Interviewer: What surface does this antibody Fv cover on its target, a DUF2007 domain-containing protein from Acidaminobacter sp.?

The target sequence is: MYKIPMNNPFEADLFASMLEAEGIPYTVVDHSSLVFDGLFQMTMGWGHVEVPEEFRDAAEVLRKNFDDYVKNRAESGV

The starting design is: VH: EVQLVQSGAEVKKPGASVKVSCKASGYTFTDSTMHWVRQAPGQGLEWMGRINPISGKTNYAQKFQGRVTMTRDTSISTAYMELSRLRSDDTAVYYCARFTAGYWGQGTLVTVSS VL: QSVLTQPPSVSEAPRQRVTISCSGSSSIVRVGLVHWYQQLPGKAPKLLIYYIFLRPAGVSDRFSGSKSGTSASLAISGLQSEDEADYYCAAVDTITKADVFGGGTKLTVL

Backbone model:
């Protein structure tokens, strides 16, 4: 499985929806149940999205769009 | 340069089938899902379905379920859309497209007339 | 009728700003998968805006997109005669997983 780190549940939900729209199979994995939840999430992140290796390049195309979305949303102040 | 080149215009009788091809070049064919969209004369765009090129998995608009088949051949970077049991209101320009990459084929006019 | 609703037409004078709306249910518009296409007469559609507000390379910054609730909007500033076209929104229904086009909006530059 190819892992794509996510910073929060909103980002994970959006990226998963982008994968779904392209018919790319995925699994969302979060770390919310781990001991020292806040500290662990700073070192491990909130979680990640996994895709099968054969979809790695297709998922990376969407990841570039996703990164642009996040960047432009932050710059707009929303 | 990215190109989506479609097969030529077709004239069909009611009850026949049509198969439109869409040959992709200038990108890795398996990086992007292929969509099919049609436009009847003087009308808006109508989404027909999509195919994932890696898995071959399809998702069709409910209106076309049971009449449309979308396939692909990754060895020649080509997607296909077949529409069966044609009616006169299937007369339209048929497009293949990569939605978020912004590349559309030139369109294929399919005319259904007796 | 249409799951995505657009006004059938809009018009505005040159150099002004126009907004085209695209309204749907929360299952369609809420998730941020709205795209906008321009179709000049006799041409294939062209991507203007994807994922609500991203612009592809080569698309003027006169085109912008936004979303509020279950409504997305395309804004065109500094209107030019070359902007006369049909404009379509597209979105994915997160329940049915189907893509949907709006009915289209004809823009006239007065």
């Amino acid at each position: 499985m190819y892992k794509i780190p996510m910073n929060n549940p909103f980002e994970a939900d959006l990226f998963a929806s982008m994968l779904e729209a392209e018919g790319i199979p995925y699994t969302v994995v979060d770390h919310s149940s781990l001991v020292f939840d806040g500290l662990f999430q700073m070192t491990m992140g909130w979680g990640h999205v996994e895709v099968p290796e054969e979809f790695r390049d297709a998922a990376e195309v969407l990841r570039k769009n996703f990164d642009d979305y996040v960047k432009n949303r932050a710059e707009s102040g929303v | 340069e990215v190109q989506l080149v479609q097969s030529g215009a077709e004239v069909k009788k009611p009850g026949a089938s049509v198969k439109v091809s869409c040959k992709a070049s200038g990108y890795t064919f398996t990086d992007s899902t292929m969509h099919w969209v049609r436009q009847a004369p003087g009308q808006g765009l109508e989404w027909m379905g999509r195919i994932n090129p890696i898995s071959g998995k399809t998702n069709y608009a409910q209106k076309f379920q049971g009449r449309v088949t979308m396939t692909r051949d990754t060895s020649i970077s080509t997607a296909y859309m077949e529409l069966s049991r044609l009616r006169s209101d299937d007369t339209a320009v048929y497009y293949c497209a990569r939605f978020t990459a912004g590349y559309w084929g030139q369109g294929t006019l399919v005319t259904v007339s007796s | 009728q249409s799951v995505l609703t657009q006004p059938p037409s809009v018009s505005e004078a040159p150099r002004q700003r126009v907004t085209i709306s695209c309204s749907g249910s929360s299952s369609i518009v809420r998730v941020g998968l709205v795209h906008w296409y321009q179709q000049l007469p006799g041409k294939a559609p062209k991507l203007l805006i994807y994922y609500i507000f991203l612009r592809p390379a080569g698309v003027s910054d006169r085109f912008s997109g936004s979303k509020s609730g279950t409504s997305a909007s395309l804004a065109i500033s500094g209107l030019q005669s070359e902007d006369e076209a049909d404009y379509y929104c597209a979105a994915v229904d997160t329940i049915t997983k189907a893509d949907v086009f709006g009915g289209g909006t004809k823009l006239t530059v007065l």

Designer: A mostly helical surface that mixes hydrophobic and acidic side chains. The heavy chain meets target Glu22, Phe55 and Val61, while the light chain lies across target Met18 and the stretch from Asn65 to Arg73. Numbering is sequential along each chain, with no antibody scheme. All structures and binding outcomes here are predicted, and none is measured.

Interviewer: Do heavy-chain Asp31Pro with light-chain Tyr50Leu and Phe53Ala tend to improve or spoil binding?

Designer: They badly spoil predicted binding. In the starting design, heavy-chain Asp31 rests on target Val61, light-chain Tyr50 on target Asn65, and light-chain Phe53 on target Tyr69, Asn72 and Arg73. The mutant has no reliable placement. Smaller side chains may give up packing and proline may distort CDR-H1, but these effects can't be separated.

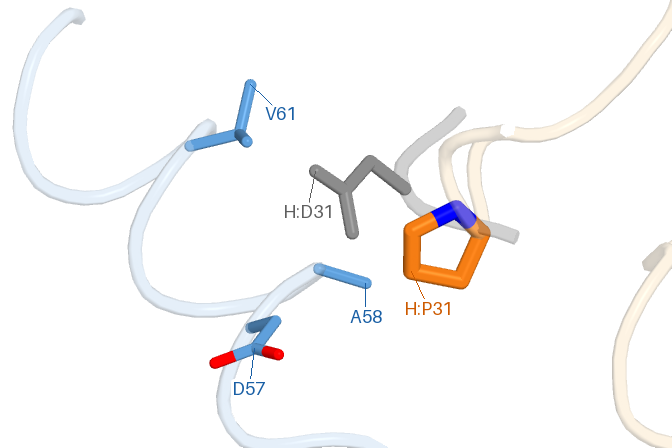
Heavy-chain Asp31Pro is overlaid on the earlier pose, with the old side chain gray, the new one orange, and target Asp57, Ala58 and Val61 blue. Dashes in these pictures mark polar contacts in a single prediction; the description keeps to bonds found in a majority of the models.

Interviewer: Does combining heavy-chain Thr100Asn with light-chain Tyr50Trp and Tyr51Arg reduce binding?

Designer: Yes, it is predicted to reduce it sharply. Both light-chain tyrosines lie against target Asn65, which heavy-chain Thr100 only grazes, and light-chain Tyr51 also covers target Met18. The mutant's contacts are uncertain. A charge beside methionine could be costly, though no one substitution can be blamed.

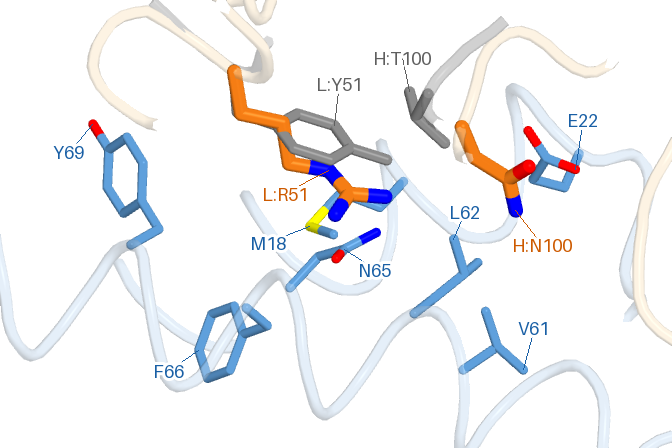
Light-chain Tyr51Arg and heavy-chain Thr100Asn are overlaid on the earlier pose near target Met18, Glu22 and Asn65.

Interviewer: What happens to binding with light-chain Leu33Trp?

Designer: Predicted binding increases, and this mutant becomes the baseline. The CDR-L1 leucine touches target Ser17 and Met18. Tryptophan keeps Met18, reaches target Leu14 and Tyr69, and hydrogen-bonds to Ser17. Its broad ring bridges two helices, which apparently outweighs heavy-chain Thr33 and Asn52 losing some contacts with target Glu22.

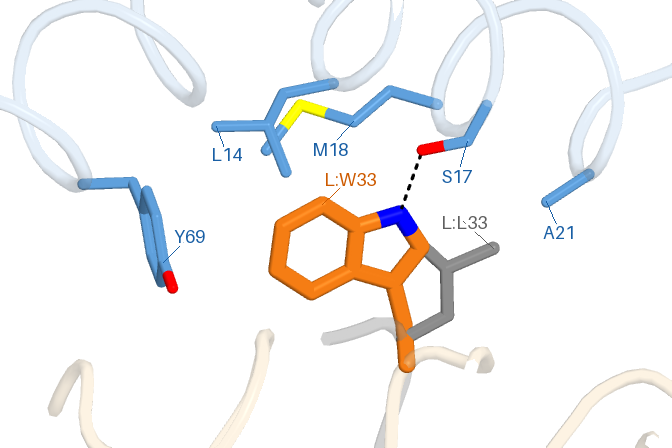
Light-chain Leu33Trp is shown with target Leu14, Ser17, Met18 and Tyr69.

Interviewer: What outcome would you anticipate from heavy-chain Arg50Asp?

Designer: A steep predicted decline. This CDR-H2 arginine only brushes target Glu20 and Ala21 in the baseline, yet the mutant finds no convincing fit. I infer that swapping a positive charge for a negative one suits this acidic patch poorly.

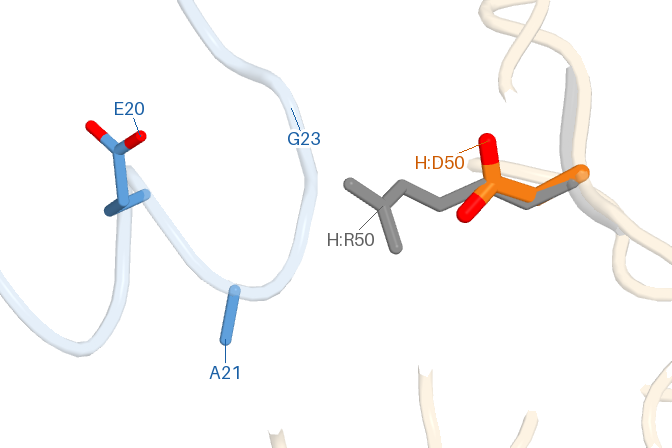
Heavy-chain Arg50Asp is overlaid on the earlier pose near target Glu20, Ala21 and Gly23.

Interviewer: Does light-chain Tyr51Phe tend to improve or spoil binding?

Designer: It severely spoils modelled binding. The CDR-L2 tyrosine sits against target Met18 and Asn65, and removing just its hydroxyl leaves the complex uncertain. That suggests the polar tip matters, although the packing contacts don't explain why.

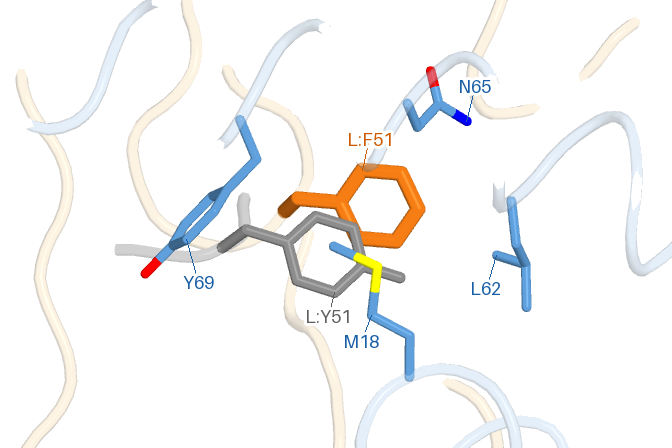
Light-chain Tyr51Phe is shown with target Met18, Leu62, Asn65 and Tyr69.

Interviewer: Do heavy-chain Asn52Gly and Ile54Leu with light-chain Leu54Ile reduce binding?

Designer: Yes, predicted binding falls a long way. Both heavy-chain residues normally contact target Phe55, while light-chain Leu54 lies along target Asp68, Tyr69 and Asn72. No dependable arrangement emerges afterward. Glycine may loosen CDR-H2, or the altered branching of the other two side chains may fit poorly.

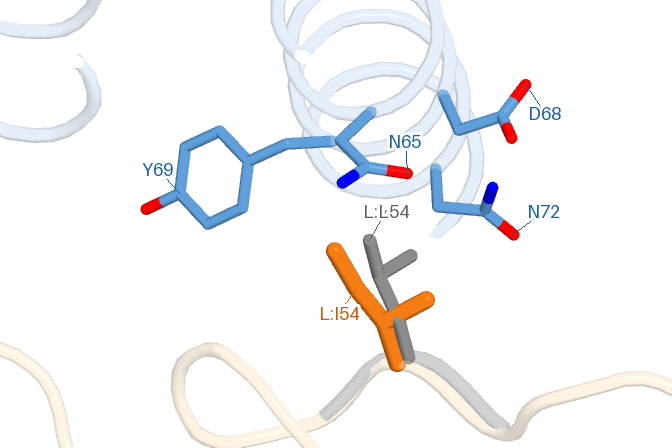
Light-chain Leu54Ile is overlaid on the earlier pose near target Asp68, Tyr69 and Asn72.

Interviewer: Suppose light-chain Tyr51Val goes in. What happens?

Designer: Computed binding decreases greatly, and the antibody's position becomes unclear. Valine is short and probably can't span target Met18 and Asn65 as tyrosine does. Like phenylalanine, it also lacks the hydroxyl.

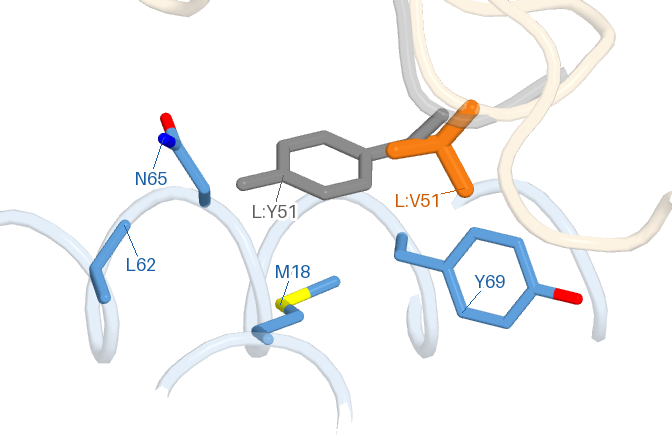
Light-chain Tyr51Val is overlaid on the earlier pose near target Met18 and Asn65.

Interviewer: What would you expect from light-chain Leu54Trp?

Designer: A large decline in predicted binding. Leucine fits against the helix at target Asp68, Tyr69 and Asn72, whereas tryptophan yields no trustworthy contacts. This part of CDR-L2 may lack room for so large a ring.

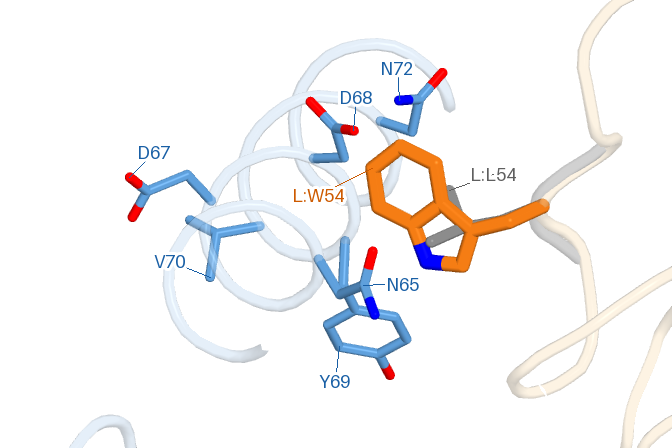
Light-chain Leu54Trp is overlaid on the earlier pose near target Asp68, Tyr69 and Asn72.

Interviewer: Is light-chain Ile52Lys likely to improve binding or spoil it?

Designer: It is predicted to spoil it badly. Isoleucine only skims target Tyr69, so direct contacts don't explain why the mutant has no settled placement. Perhaps this hydrophobic residue supports the shape of CDR-L2 in a way charged lysine can't.

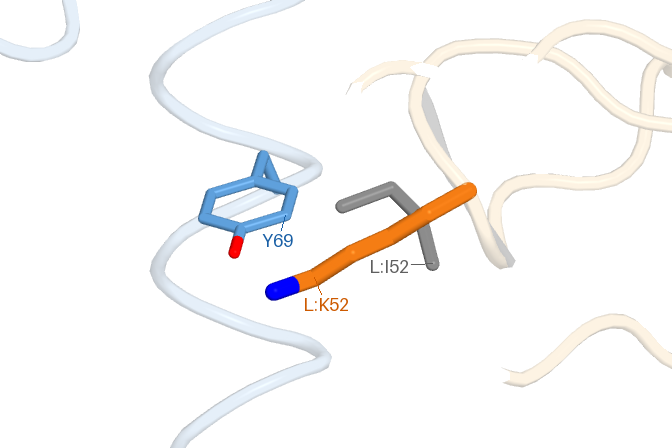
Light-chain Ile52Lys is overlaid on the earlier pose near target Tyr69.

Interviewer: Does heavy-chain Asn52Phe with light-chain Tyr51Val and Leu54Met reduce binding?

Designer: Yes, modelled binding drops steeply. The original residues meet target Phe55, Met18 and Tyr69, respectively, and their replacements can't be located with confidence. Light-chain Tyr51Val is already very damaging alone, so this says little about the other two.

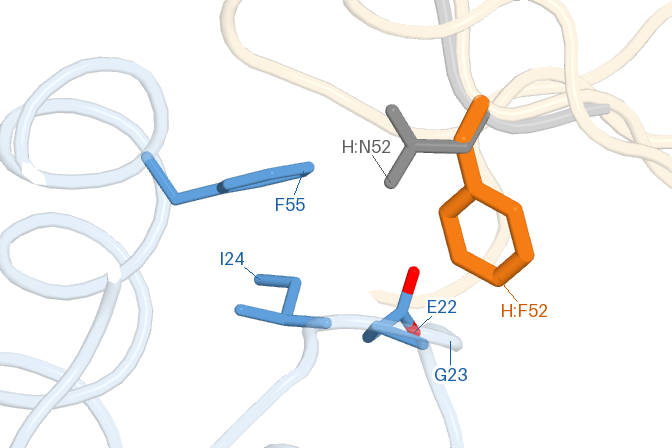
Heavy-chain Asn52Phe is overlaid on the earlier pose near target Glu22, Gly23, Ile24 and Phe55.

Interviewer: And what happens with light-chain Asp99Trp?

Designer: Predicted binding increases greatly, so it joins light-chain Leu33Trp in the baseline. The CDR-L3 aspartate makes no lasting contact, but tryptophan rests on target Ala21 and hydrogen-bonds to its backbone. Target Glu22 also gains packing from heavy-chain Thr33 and Arg50 and a hydrogen bond from heavy-chain His35, although light-chain Lys97 loses a salt bridge to target Glu20. Both the added contact and the removal of negative charge near an acidic surface plausibly help.

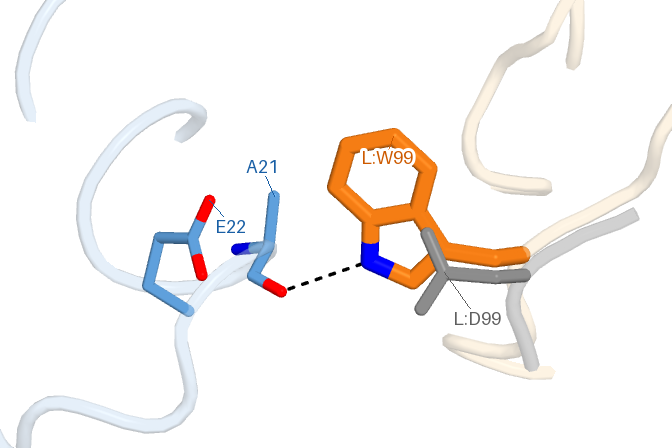
Light-chain Asp99Trp is shown with target Ala21 and Glu22.

Interviewer: On that baseline, what would you anticipate from light-chain Tyr51Arg?

Designer: A major predicted decline. Tyrosine's packing against target Met18 and Asn65 gives way to an ill-defined complex. Arginine is long and polar, but it is also charged and has no aromatic ring, so it seems a poor partner for methionine here.

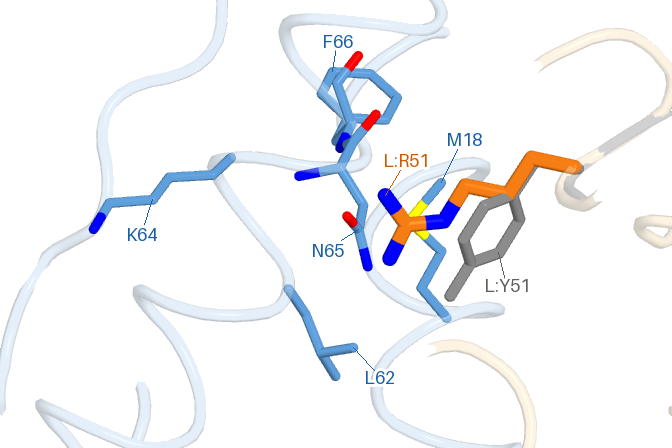
Light-chain Tyr51Arg is overlaid on the earlier pose near target Met18, Leu62 and Asn65.

Interviewer: Does heavy-chain Thr100Phe tend to improve or spoil binding?

Designer: It greatly spoils computed binding. The CDR-H3 threonine hardly reaches target Glu22 and Asn65. Phenylalanine presses against both and against target Leu62, while heavy-chain Arg50 loses its packing on Glu22. More contact isn't always better: the ring may crowd polar groups without offering them hydrogen bonds.

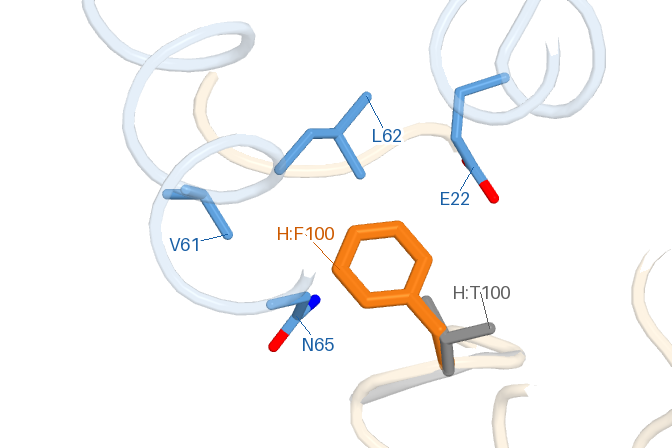
Heavy-chain Thr100Phe is shown with target Glu22, Leu62 and Asn65.

Interviewer: Do heavy-chain Asp31Tyr and Thr33Ser with light-chain Phe53Leu reduce binding?

Designer: No, they increase predicted binding, and all three enter the baseline. Heavy-chain Tyr31 removes a negative charge beside target Asp57 and lies against both that residue and target Val61. Heavy-chain Ser33 keeps threonine's contacts with target Glu22 and adds a hydrogen bond from its own backbone. Light-chain Leu53 retains target Tyr69, Asn72 and Arg73 but lets go of Val78.

Elsewhere, light-chain Trp33 gains a hydrogen bond to the backbone of target Leu14, and light-chain Ile52 settles onto target Tyr69. Heavy-chain Asn52 shifts its hydrogen bond from the backbone of target Gly23 to that of Glu22 and leaves target Phe55, while heavy-chain His35 loses its bond to Glu22. Relief of charge repulsion is plausible, but the credit belongs to the set.

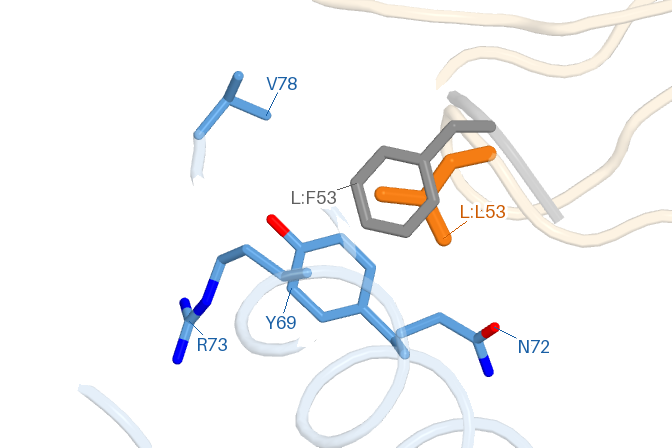
Light-chain Phe53Leu is shown with target Tyr69, Asn72, Arg73 and Val78.

Interviewer: What happens to binding with heavy-chain Ser55Thr?

Designer: Predicted binding decreases, so serine stays. Threonine turns a glancing contact with target Phe55 into packing, and heavy-chain Asn52 regains its bond to target Gly23. However, heavy-chain Tyr31 loses target Val61, and heavy-chain Ser33 and Arg50 stop packing against target Glu22. The extra methyl may nudge these loops out of place.

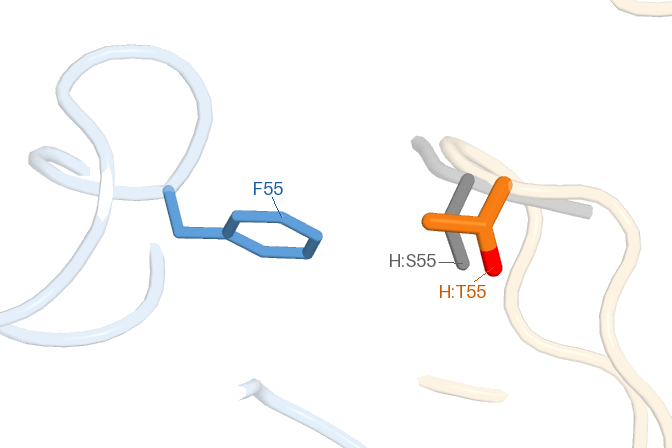
Heavy-chain Ser55Thr is shown with target Phe55.

Interviewer: Which design comes out best overall?

Designer: The one with heavy-chain Asp31Tyr and Thr33Ser plus light-chain Leu33Trp, Phe53Leu and Asp99Trp. Its predicted binding is far better than the starting design's, and its interface is modelled with confidence.

Its sequence is: VH: EVQLVQSGAEVKKPGASVKVSCKASGYTFTYSSMHWVRQAPGQGLEWMGRINPISGKTNYAQKFQGRVTMTRDTSISTAYMELSRLRSDDTAVYYCARFTAGYWGQGTLVTVSS VL: QSVLTQPPSVSEAPRQRVTISCSGSSSIVRVGWVHWYQQLPGKAPKLLIYYILLRPAGVSDRFSGSKSGTSASLAISGLQSEDEADYYCAAVDTITKAWVFGGGTKLTVL

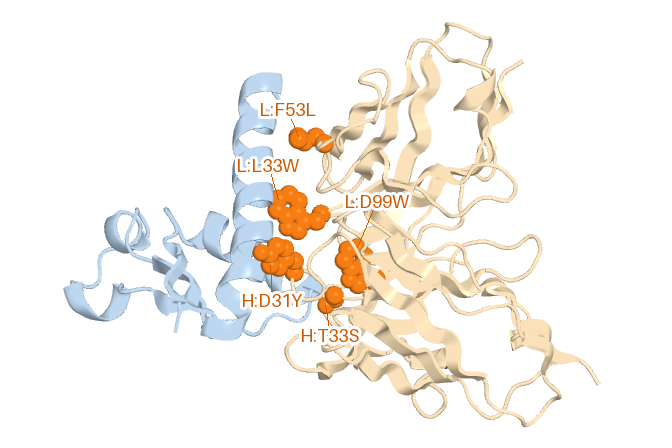
The whole final complex is shown with the target pale blue, the binder pale orange, and side chains that differ from the start as orange spheres.

Interviewer: So what does this target want from a binder?

Designer: The predictions favor tryptophan at light-chain 33, bridging target Leu14, Met18 and Tyr69, and at light-chain 99, against target Ala21. Each supplies both packing and hydrogen bonding. Along the target helix from Asn65 to Arg73, they favor light-chain Tyr51 followed by medium-sized hydrophobic residues at 52 to 54. Around target Glu22, the best design uses small polar residues at heavy-chain 33 and 52 and keeps heavy-chain Arg50. Heavy-chain Ile54 covers target Phe55, and uncharged heavy-chain Tyr31 faces target Asp57, though neither one's contribution is isolated.

The predictions argue against acidic residues at heavy-chain 50 or light-chain 99, lysine at light-chain 52, and phenylalanine, valine or arginine at light-chain 51. They also discourage added bulk at light-chain 54 and at heavy-chain 55 and 100.